The starting design is a 69-residue minibinder against a GGDEF domain-containing protein from Acinetobacter. Everything described here, structures and outcomes alike, comes from prediction rather than experiment, and real binding may differ.

Target sequence: LKGDQMIQETVQIIKRTVRSNDLVSRLGGDEFGILNIETNLENTQKLANRISESLKQAGINAAIGVAARQPGTDLQQTVVEADKQMYRHKRQIKDMSQ

Starting design: MKTAKEVREEIIKALEELEKKYGSDALADKIAIIFIRDLDGNWLLVIFIYEEDGKPRIVGYFYRIEEEE

The two are predicted to dock like this:
């Protein structure tokens, strides 16, 4: 039930930012595709911030990590950086006694 | 059901497939990742933002997970 609410909140936020597209399931989970957003990576951080705020208002505590791929690095480094940022956010939330 | 570690590995493979299809130079600064983790540990949402044919795309994956790591 909580997972369904989280997905719905996230989809609404994404729809306000971008347009939906056909879904491609590759990893065995629920998947949604979205088209026609700006290519500016600043929009990625704004999207993440909006998701975080919407989840908080719905009473859902989530840690969020964002990373953009840097030229000359591999994709694994980008994933590691996003995970590191998510972990940092998780610790920050717990330090505030959430 | 998958662990968060298993999901992370699958996400890396999906990104590698995108890079192989479109070339790493074409995707260099056009791929971004958002990880969103439920603090109760029940699910993980991963969002890719990348460019295809000069247009940005977002693909999201939702996983139920049971392990806190």
């Amino acid at each position: 039930l909580k997972g369904d609410q989280m997905i719905q909140e996230t989809v609404q936020i994404i729809k306000r930012t971008v347009r939906s597209n056909d879904l491609v399931s590759r990893l065995g989970g629920d998947e949604f595709g979205i088209l026609n957003i700006e290519t500016n990576l600043e929009n990625t951080q704004k999207l993440a911030n909006r998701i975080s705020e919407s989840l908080k208002q719905a009473g859902i505590n989530a840690a969020i990590g964002v990373a953009a791929r840097q030229p000359g690095t591999d994709l694994q480094q980008t994933v590691v950086e996003a995970d590191k940022q998510m972990y940092r956010h998780k610790r920050q939330i717990k330090d505030m006694s959430q | 059901m998958k662990t968060a570690k298993e999901v992370r590995e699958e996400i890396i493979k999906a990104l590698e497939e995108l890079e192989k299809k479109y070339g790493s130079d074409a995707l260099a600064d056009k791929i971004a990742i958002i990880f969103i983790r439920d603090l109760d540990g029940n699910w993980l949402l991963v969002i890719f933002i990348y460019e295809e044919d000069g247009k940005p795309r977002i693909v999201g994956y939702f996983y139920r997970i049971e392990e806190e790591e």

The binder slots its sheet between strands of the target. Its first strand and the following loop, I31 to L39, pair with the target backbone from R69 back to N61, while its third strand pairs with target D30 to I34. Its first helix lies along target L75 to D83, with salt bridges from binder R8 to target D83 and binder E19 to target R69.

## Design 1: I33Y, P56Q, R57L

Together, I33Y, P56Q and R57L are expected to weaken binding sharply. Binder I33 sits against target T78, V79 and A82, where tyrosine may be too bulky, while P56 and R57 meet target T39 and L35. The edited binder cannot be placed reliably, so the cause stays uncertain.

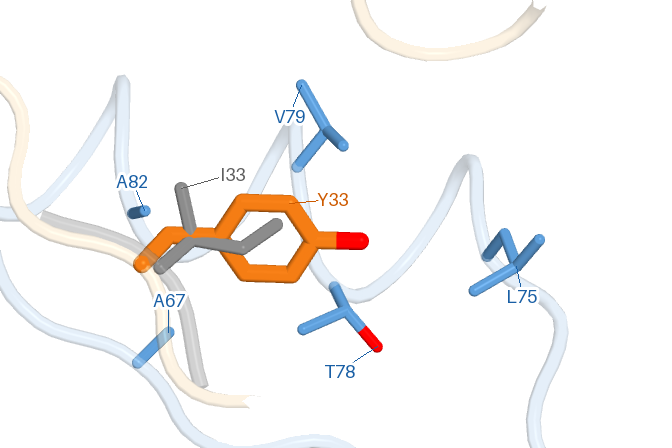
I33Y near target T78, V79 and A82, with the old side chain gray, the new one orange and target residues blue. Throughout, dashed lines are the polar contacts of just the one model drawn; a bond that most other predictions lack is treated as absent in the text.

## Design 2: D29E, I31L, I49R

The predicted binding call for D29E, I31L and I49R is essentially no change. Binder L31 keeps the backbone hydrogen bond to target R69 and adds side-chain contact. R49 loosens its hold on target T44, and position 29 contributes little either way. These edge positions appear tolerant.

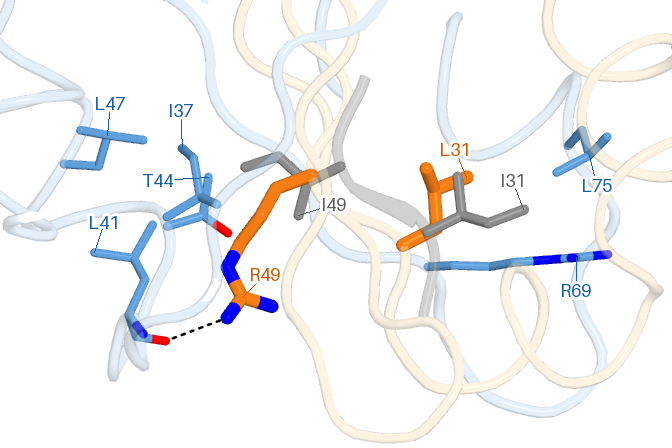
I31L and I49R with target R69, L75, T44 and L47.

## Design 3: F35V, P56T, R57L

Put simply, F35V, P56T and R57L make the modelled binder stick less tightly. Binder F35 covers target V79, A82, D83 and M86, a patch that valine is probably too short to span. With no dependable pose and two edits in the third strand, that remains an inference.

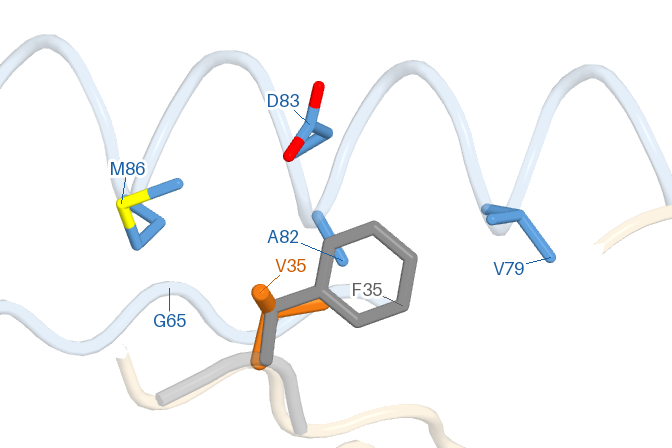
F35V beside target V79, A82, D83 and M86.

## Design 4: E69Q

Modeling suggests that, upon E69Q, the binder retains its affinity. Neither side chain holds a lasting contact with the target, so the charge on the binder's last residue seems unimportant.

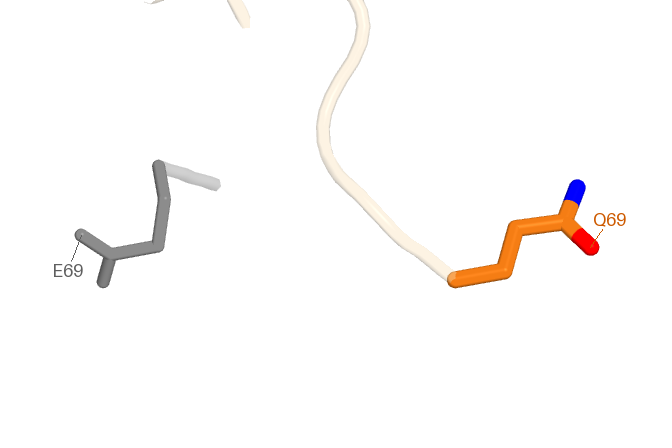
E69Q, with the old binder overlaid on the new pose and no target residue near enough to show.

## Design 5: L39K

L39K seems to diminish predicted affinity greatly. Binder L39 bonds to the backbone of target N61 and nestles among A62, A63, K90 and I93. Lysine would bring a positive charge into this partly nonpolar niche, next to target K90. That plausibly explains the loss, although the new pose is too uncertain to confirm it.

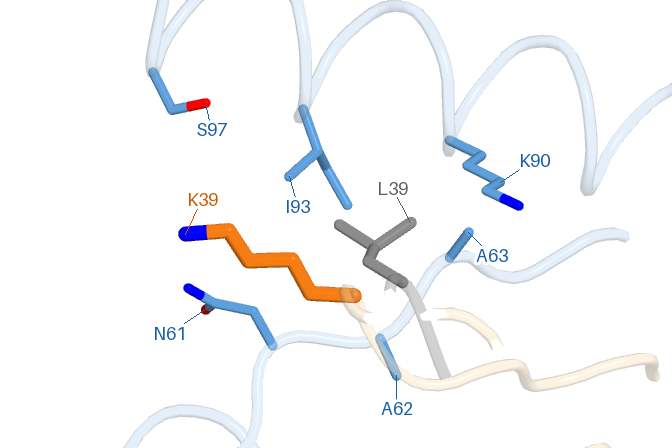
L39K among target N61, A62, A63, K90 and I93.

## Design 6: A4R, R37W, D38F

With A4R, R37W and D38F in place, the binder outperforms the starting design in the model and becomes the running best. Binder R4 adds a salt bridge to target D83. W37 keeps the backbone bond to target A63 and lies against K90 as well as M86, removing a positive charge from that lysine's vicinity. Where D38 only grazed target N61, F38 settles among target M6, T10, L55 and I60. Each edit makes chemical sense, but their shares cannot be separated.

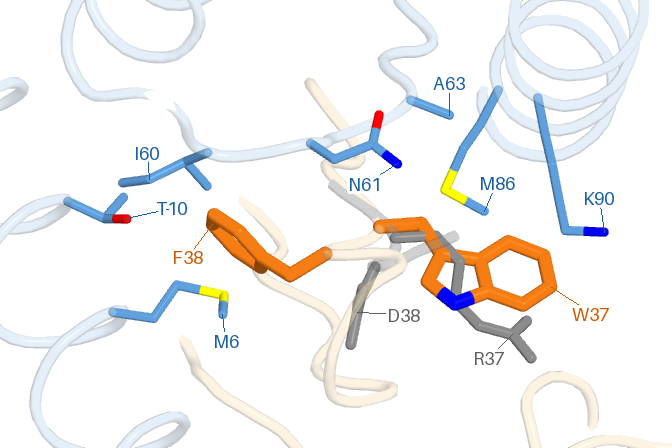
R37W and D38F with target M86, K90, M6, T10 and I60.

## Design 7: A28S, I33L, W37R, I49N

A28S, I33L, W37R and I49N are expected to weaken binding severely. The pose moves: binder L33 loses target A82, R37 loses target K90, and N49 leaves target L41 and T44. S28 makes only glancing contacts. The combined loss of nonpolar contact may be responsible.

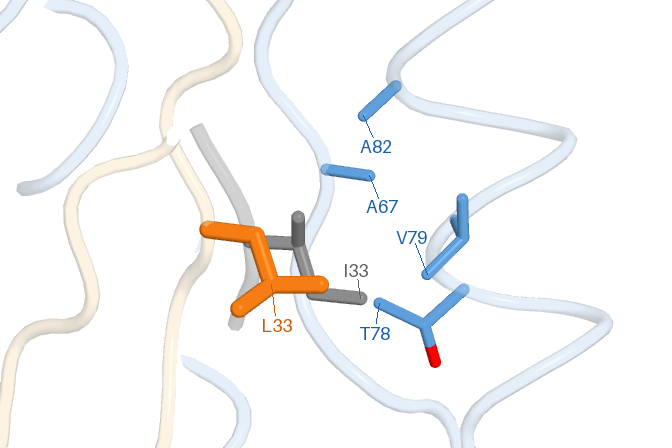
I33L near target A67, T78, V79 and A82.

## Design 8: Y61I

For Y61I, the computed binding call is little change. Both binder side chains merely skim target F32 and G33, so the aromatic ring appears dispensable.

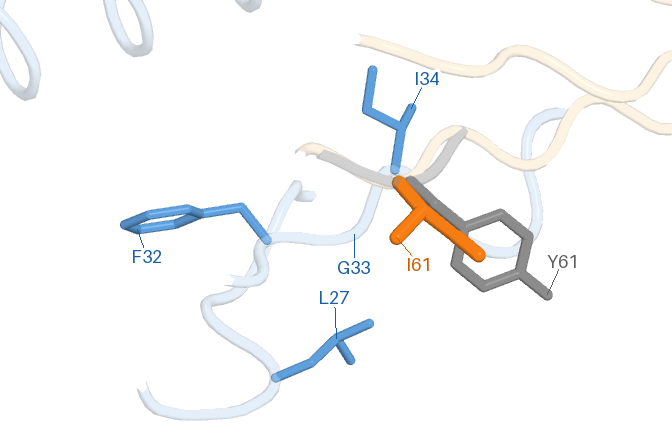
Y61I beside target L27, F32, G33 and I34.

## Design 9: A32M, I33D, F35Y, I36F

In short, A32M, I33D, F35Y and I36F are predicted to loosen the binder's grip. The first strand slips by one residue: binder I34 takes over the backbone bond to target A67, and F36 inherits the patch F35 occupied. D33 and Y35 now face target T44. The slip may keep aspartate off the nonpolar surface around target V79, while still giving that surface a phenylalanine.

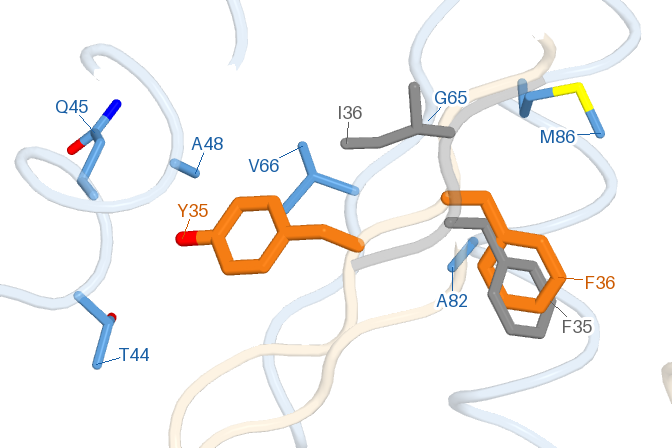
F35Y and I36F with target T44, A48, V66, A82 and M86, the old binder overlaid on the new pose.

## Design 10: M1N, L45S, P56I

Upon M1N, L45S and P56I, modeling suggests that affinity holds. Binder position 1 stays clear of the target, and position 45 is marginal before and after. I56 adds a backbone bond to target I37, which proline cannot donate, and reaches target N40, without a net benefit.

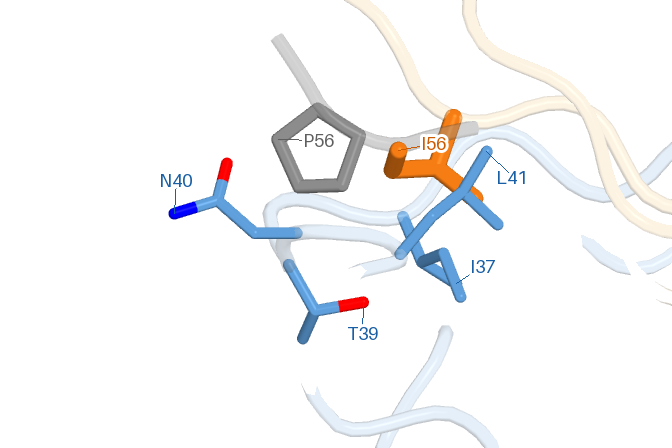
P56I next to target I37, T39 and N40.

## Design 11: P56S

P56S seems to enhance computed affinity, and it joins the running best. Binder S56 rests against target T39 just as proline did, so the contacts do not explain the gain. Serine's flexibility and small polar side chain may suit this spot.

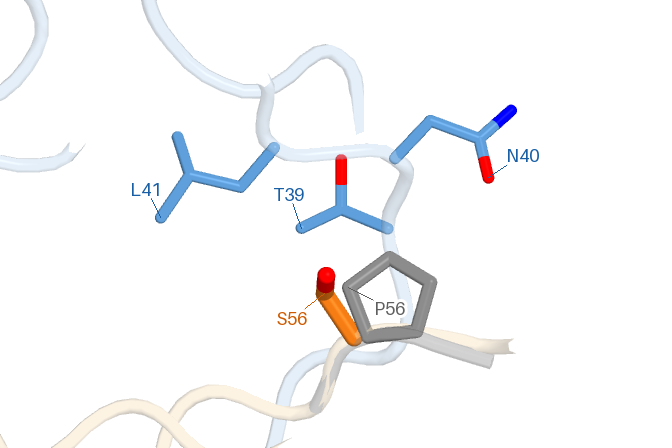
P56S next to target T39, N40 and L41.

## Design 12: E19D, W37D, I58K

Carrying E19D, W37D and I58K, the binder is predicted to fall far short of the running best. Binder D19 keeps the salt bridge to target R69, and D37 forms one with target K90. K58 leaves target V18 and I37 for N36 and L47. The new ion pair apparently cannot make up for replacing two hydrophobic side chains with charges.

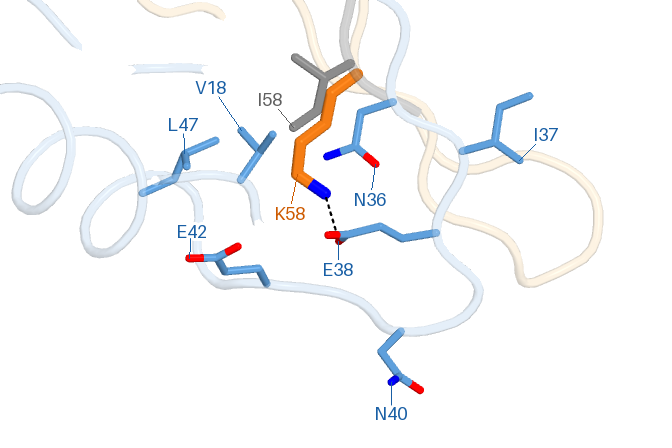
I58K among target V18, N36, I37 and L47.

## Design 13: R4F, F35V, L45D, F62L

R4F, F35V, L45D and F62L are expected to weaken binding greatly. Binder F4 trades the salt bridge to target D83 for contact with D83, M86 and Y87. V35 no longer reaches target V79 or D83, L62 loses target F32, and D45 puts a charge near target I14. Several of these could contribute.

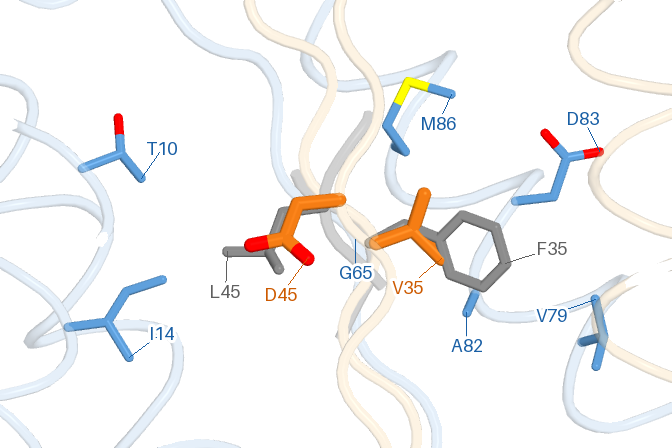
F35V and L45D with target V79, A82, M86, T10 and I14.

## Design 14: I12V, I31L, V59G

The modelled call for I12V, I31L and V59G is no real change in binding. Binder V12 still reaches target Q76 and V79, L31 again leans on target R69, and position 59 stays peripheral. The main contacts survive these edits.

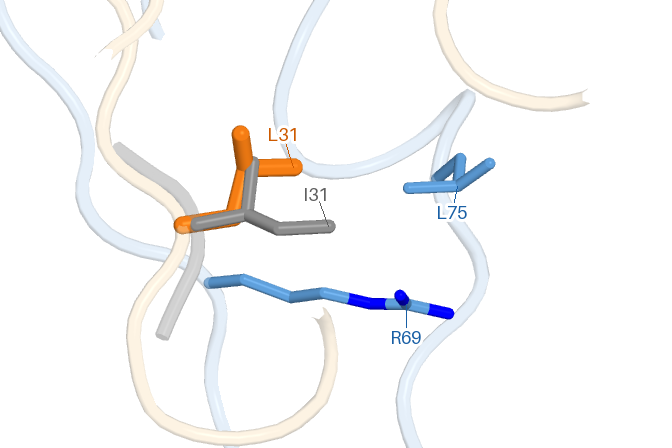
I31L beside target R69 and L75.

## Design 15: I31Q, I34S, F38E, R57T

Put simply, I31Q, I34S, F38E and R57T make the binder stick far less tightly in the prediction. The first strand slips again. Binder Q31 loses its bond to target R69, while S34 turns from target T44, L47, A48 and V66 toward T78 and V79. E38 abandons the pocket at target L55 and I60 to pair with K90, and T57 drops a hydrogen bond to target N36. The strand probably needs nonpolar side chains to hold its register.

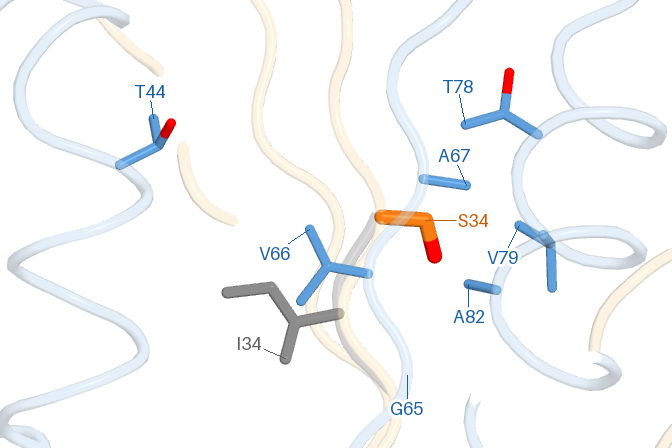
I34S with target T44, V66, A67, T78 and V79.

## Design 16: E16K, F38Y, L39M

Modeling suggests that, with E16K, F38Y and L39M, the binder keeps its affinity. Binder Y38 stays in the pocket and hydrogen-bonds to target T10. M39 preserves leucine's contacts with target N61, K90 and I93, suggesting that an uncharged, hydrophobic side chain is what matters there. Position 16 only brushes target L75, whatever its charge.

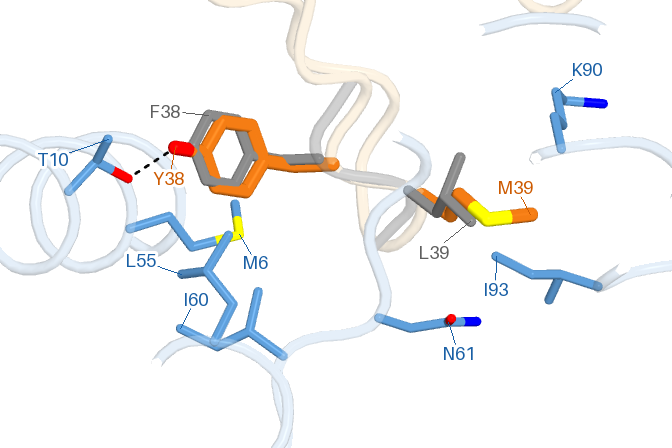
F38Y and L39M with target T10, L55, I60, K90 and I93.

## Design 17: I12V, F35V, W43F, V59F

I12V, F35V, W43F and V59F seem to diminish predicted affinity. Binder V12 and V35 both lose target V79, while F43 keeps target G3 and I7 and F59 adds little. Every design carrying F35V has fared worse, making it the leading suspect, though it never appears alone.

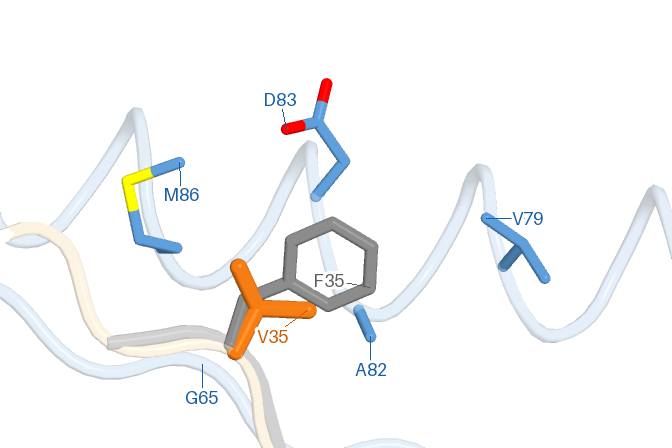
F35V facing target V79, A82, D83 and M86.

## Design 18: I12V, A28N, I49L, F62W

With I12V, A28N, I49L and F62W in place, the binder is computed to outperform the running best, and all four carry forward. Binder W62 keeps target I7 and trades F32 for T10, and L49 moves from target L41 to L47. V12 keeps its contacts, while N28 gives up a hydrogen bond to target R69. A fuller fit against the helix bearing target I7 may help, but no edit is isolated.

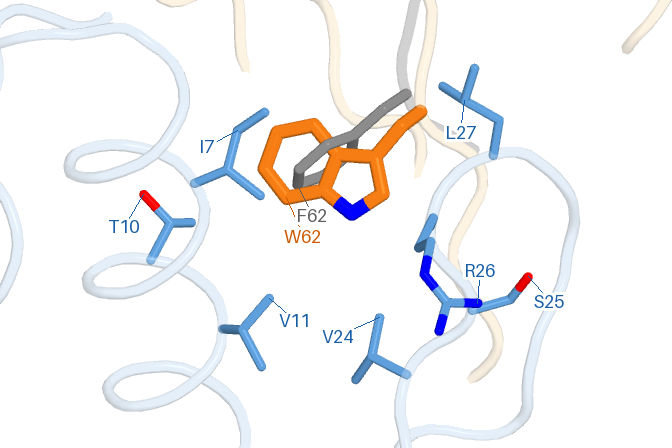
F62W near target I7, T10, V11 and L27.

## Design 19: I33L, I47L, I58M

I33L, I47L and I58M are expected to leave binding about as it is. Binder L33 keeps all of isoleucine's contacts, so this edit alone probably does not explain the loss in design 7. L47 gains firmer contact with target I14. M58 exchanges target V18, F32 and L35 and two backbone bonds for target I37, suggesting that this region accepts more than one hydrophobic arrangement.

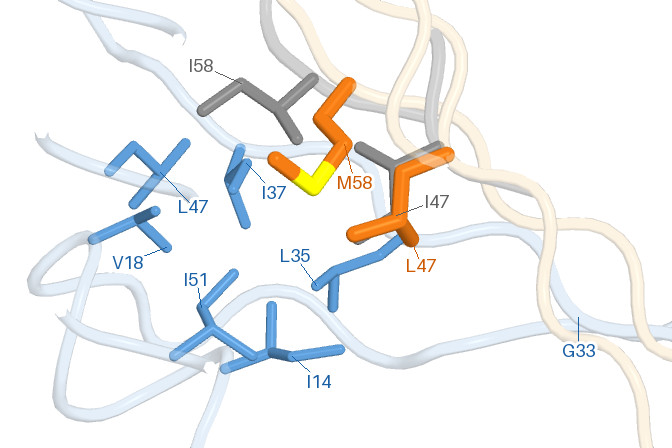
I58M and I47L with target I14, V18, L35 and I37.

## What the target favors

Design 18 is the overall best, carrying A4R, I12V, A28N, R37W, D38F, I49L, P56S and F62W. It is predicted to bind far better than the start, with a confidently modelled interface.

Final design: MKTRKEVREEIVKALEELEKKYGSDALNDKIAIIFIWFLDGNWLLVIFLYEEDGKSRIVGYWYRIEEEE

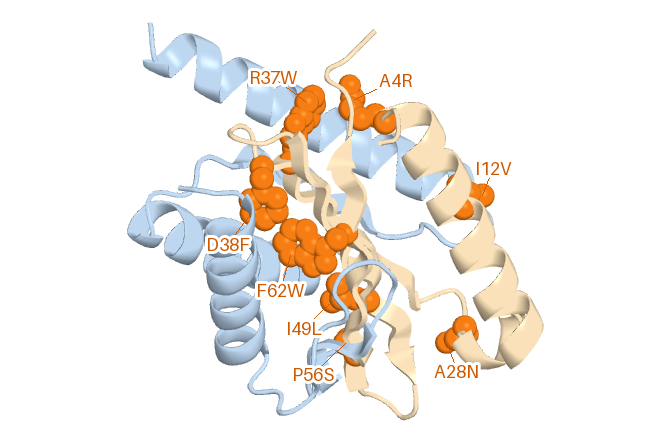
The final complex, with the target pale blue, the binder pale orange and side chains that differ from the start as orange spheres.

The predictions favor a first strand held in register along target N61 to R69 by hydrophobic side chains on both faces. On the binder, that means isoleucine or leucine at 33, isoleucine at 34 and phenylalanine at 35. It continues with tryptophan at 37 against target M86 and K90, phenylalanine or tyrosine at 38 by target L55 and I60, and leucine or methionine at 39.

Around this core, they favor binder arginines at 4 and 8 facing target D83, an acid at 19 facing target R69, serine at 56, a hydrophobic residue at 58 and an aromatic at 62. Binder positions 1, 16, 61 and 69 appear forgiving.

They disfavor lysine at binder 39 most directly. Evidence from combined edits also argues against shrinking F35, enlarging position 33 to tyrosine, or putting polar or charged residues at 33, 34, 37, 38 and 58, even where a new salt bridge to target K90 results.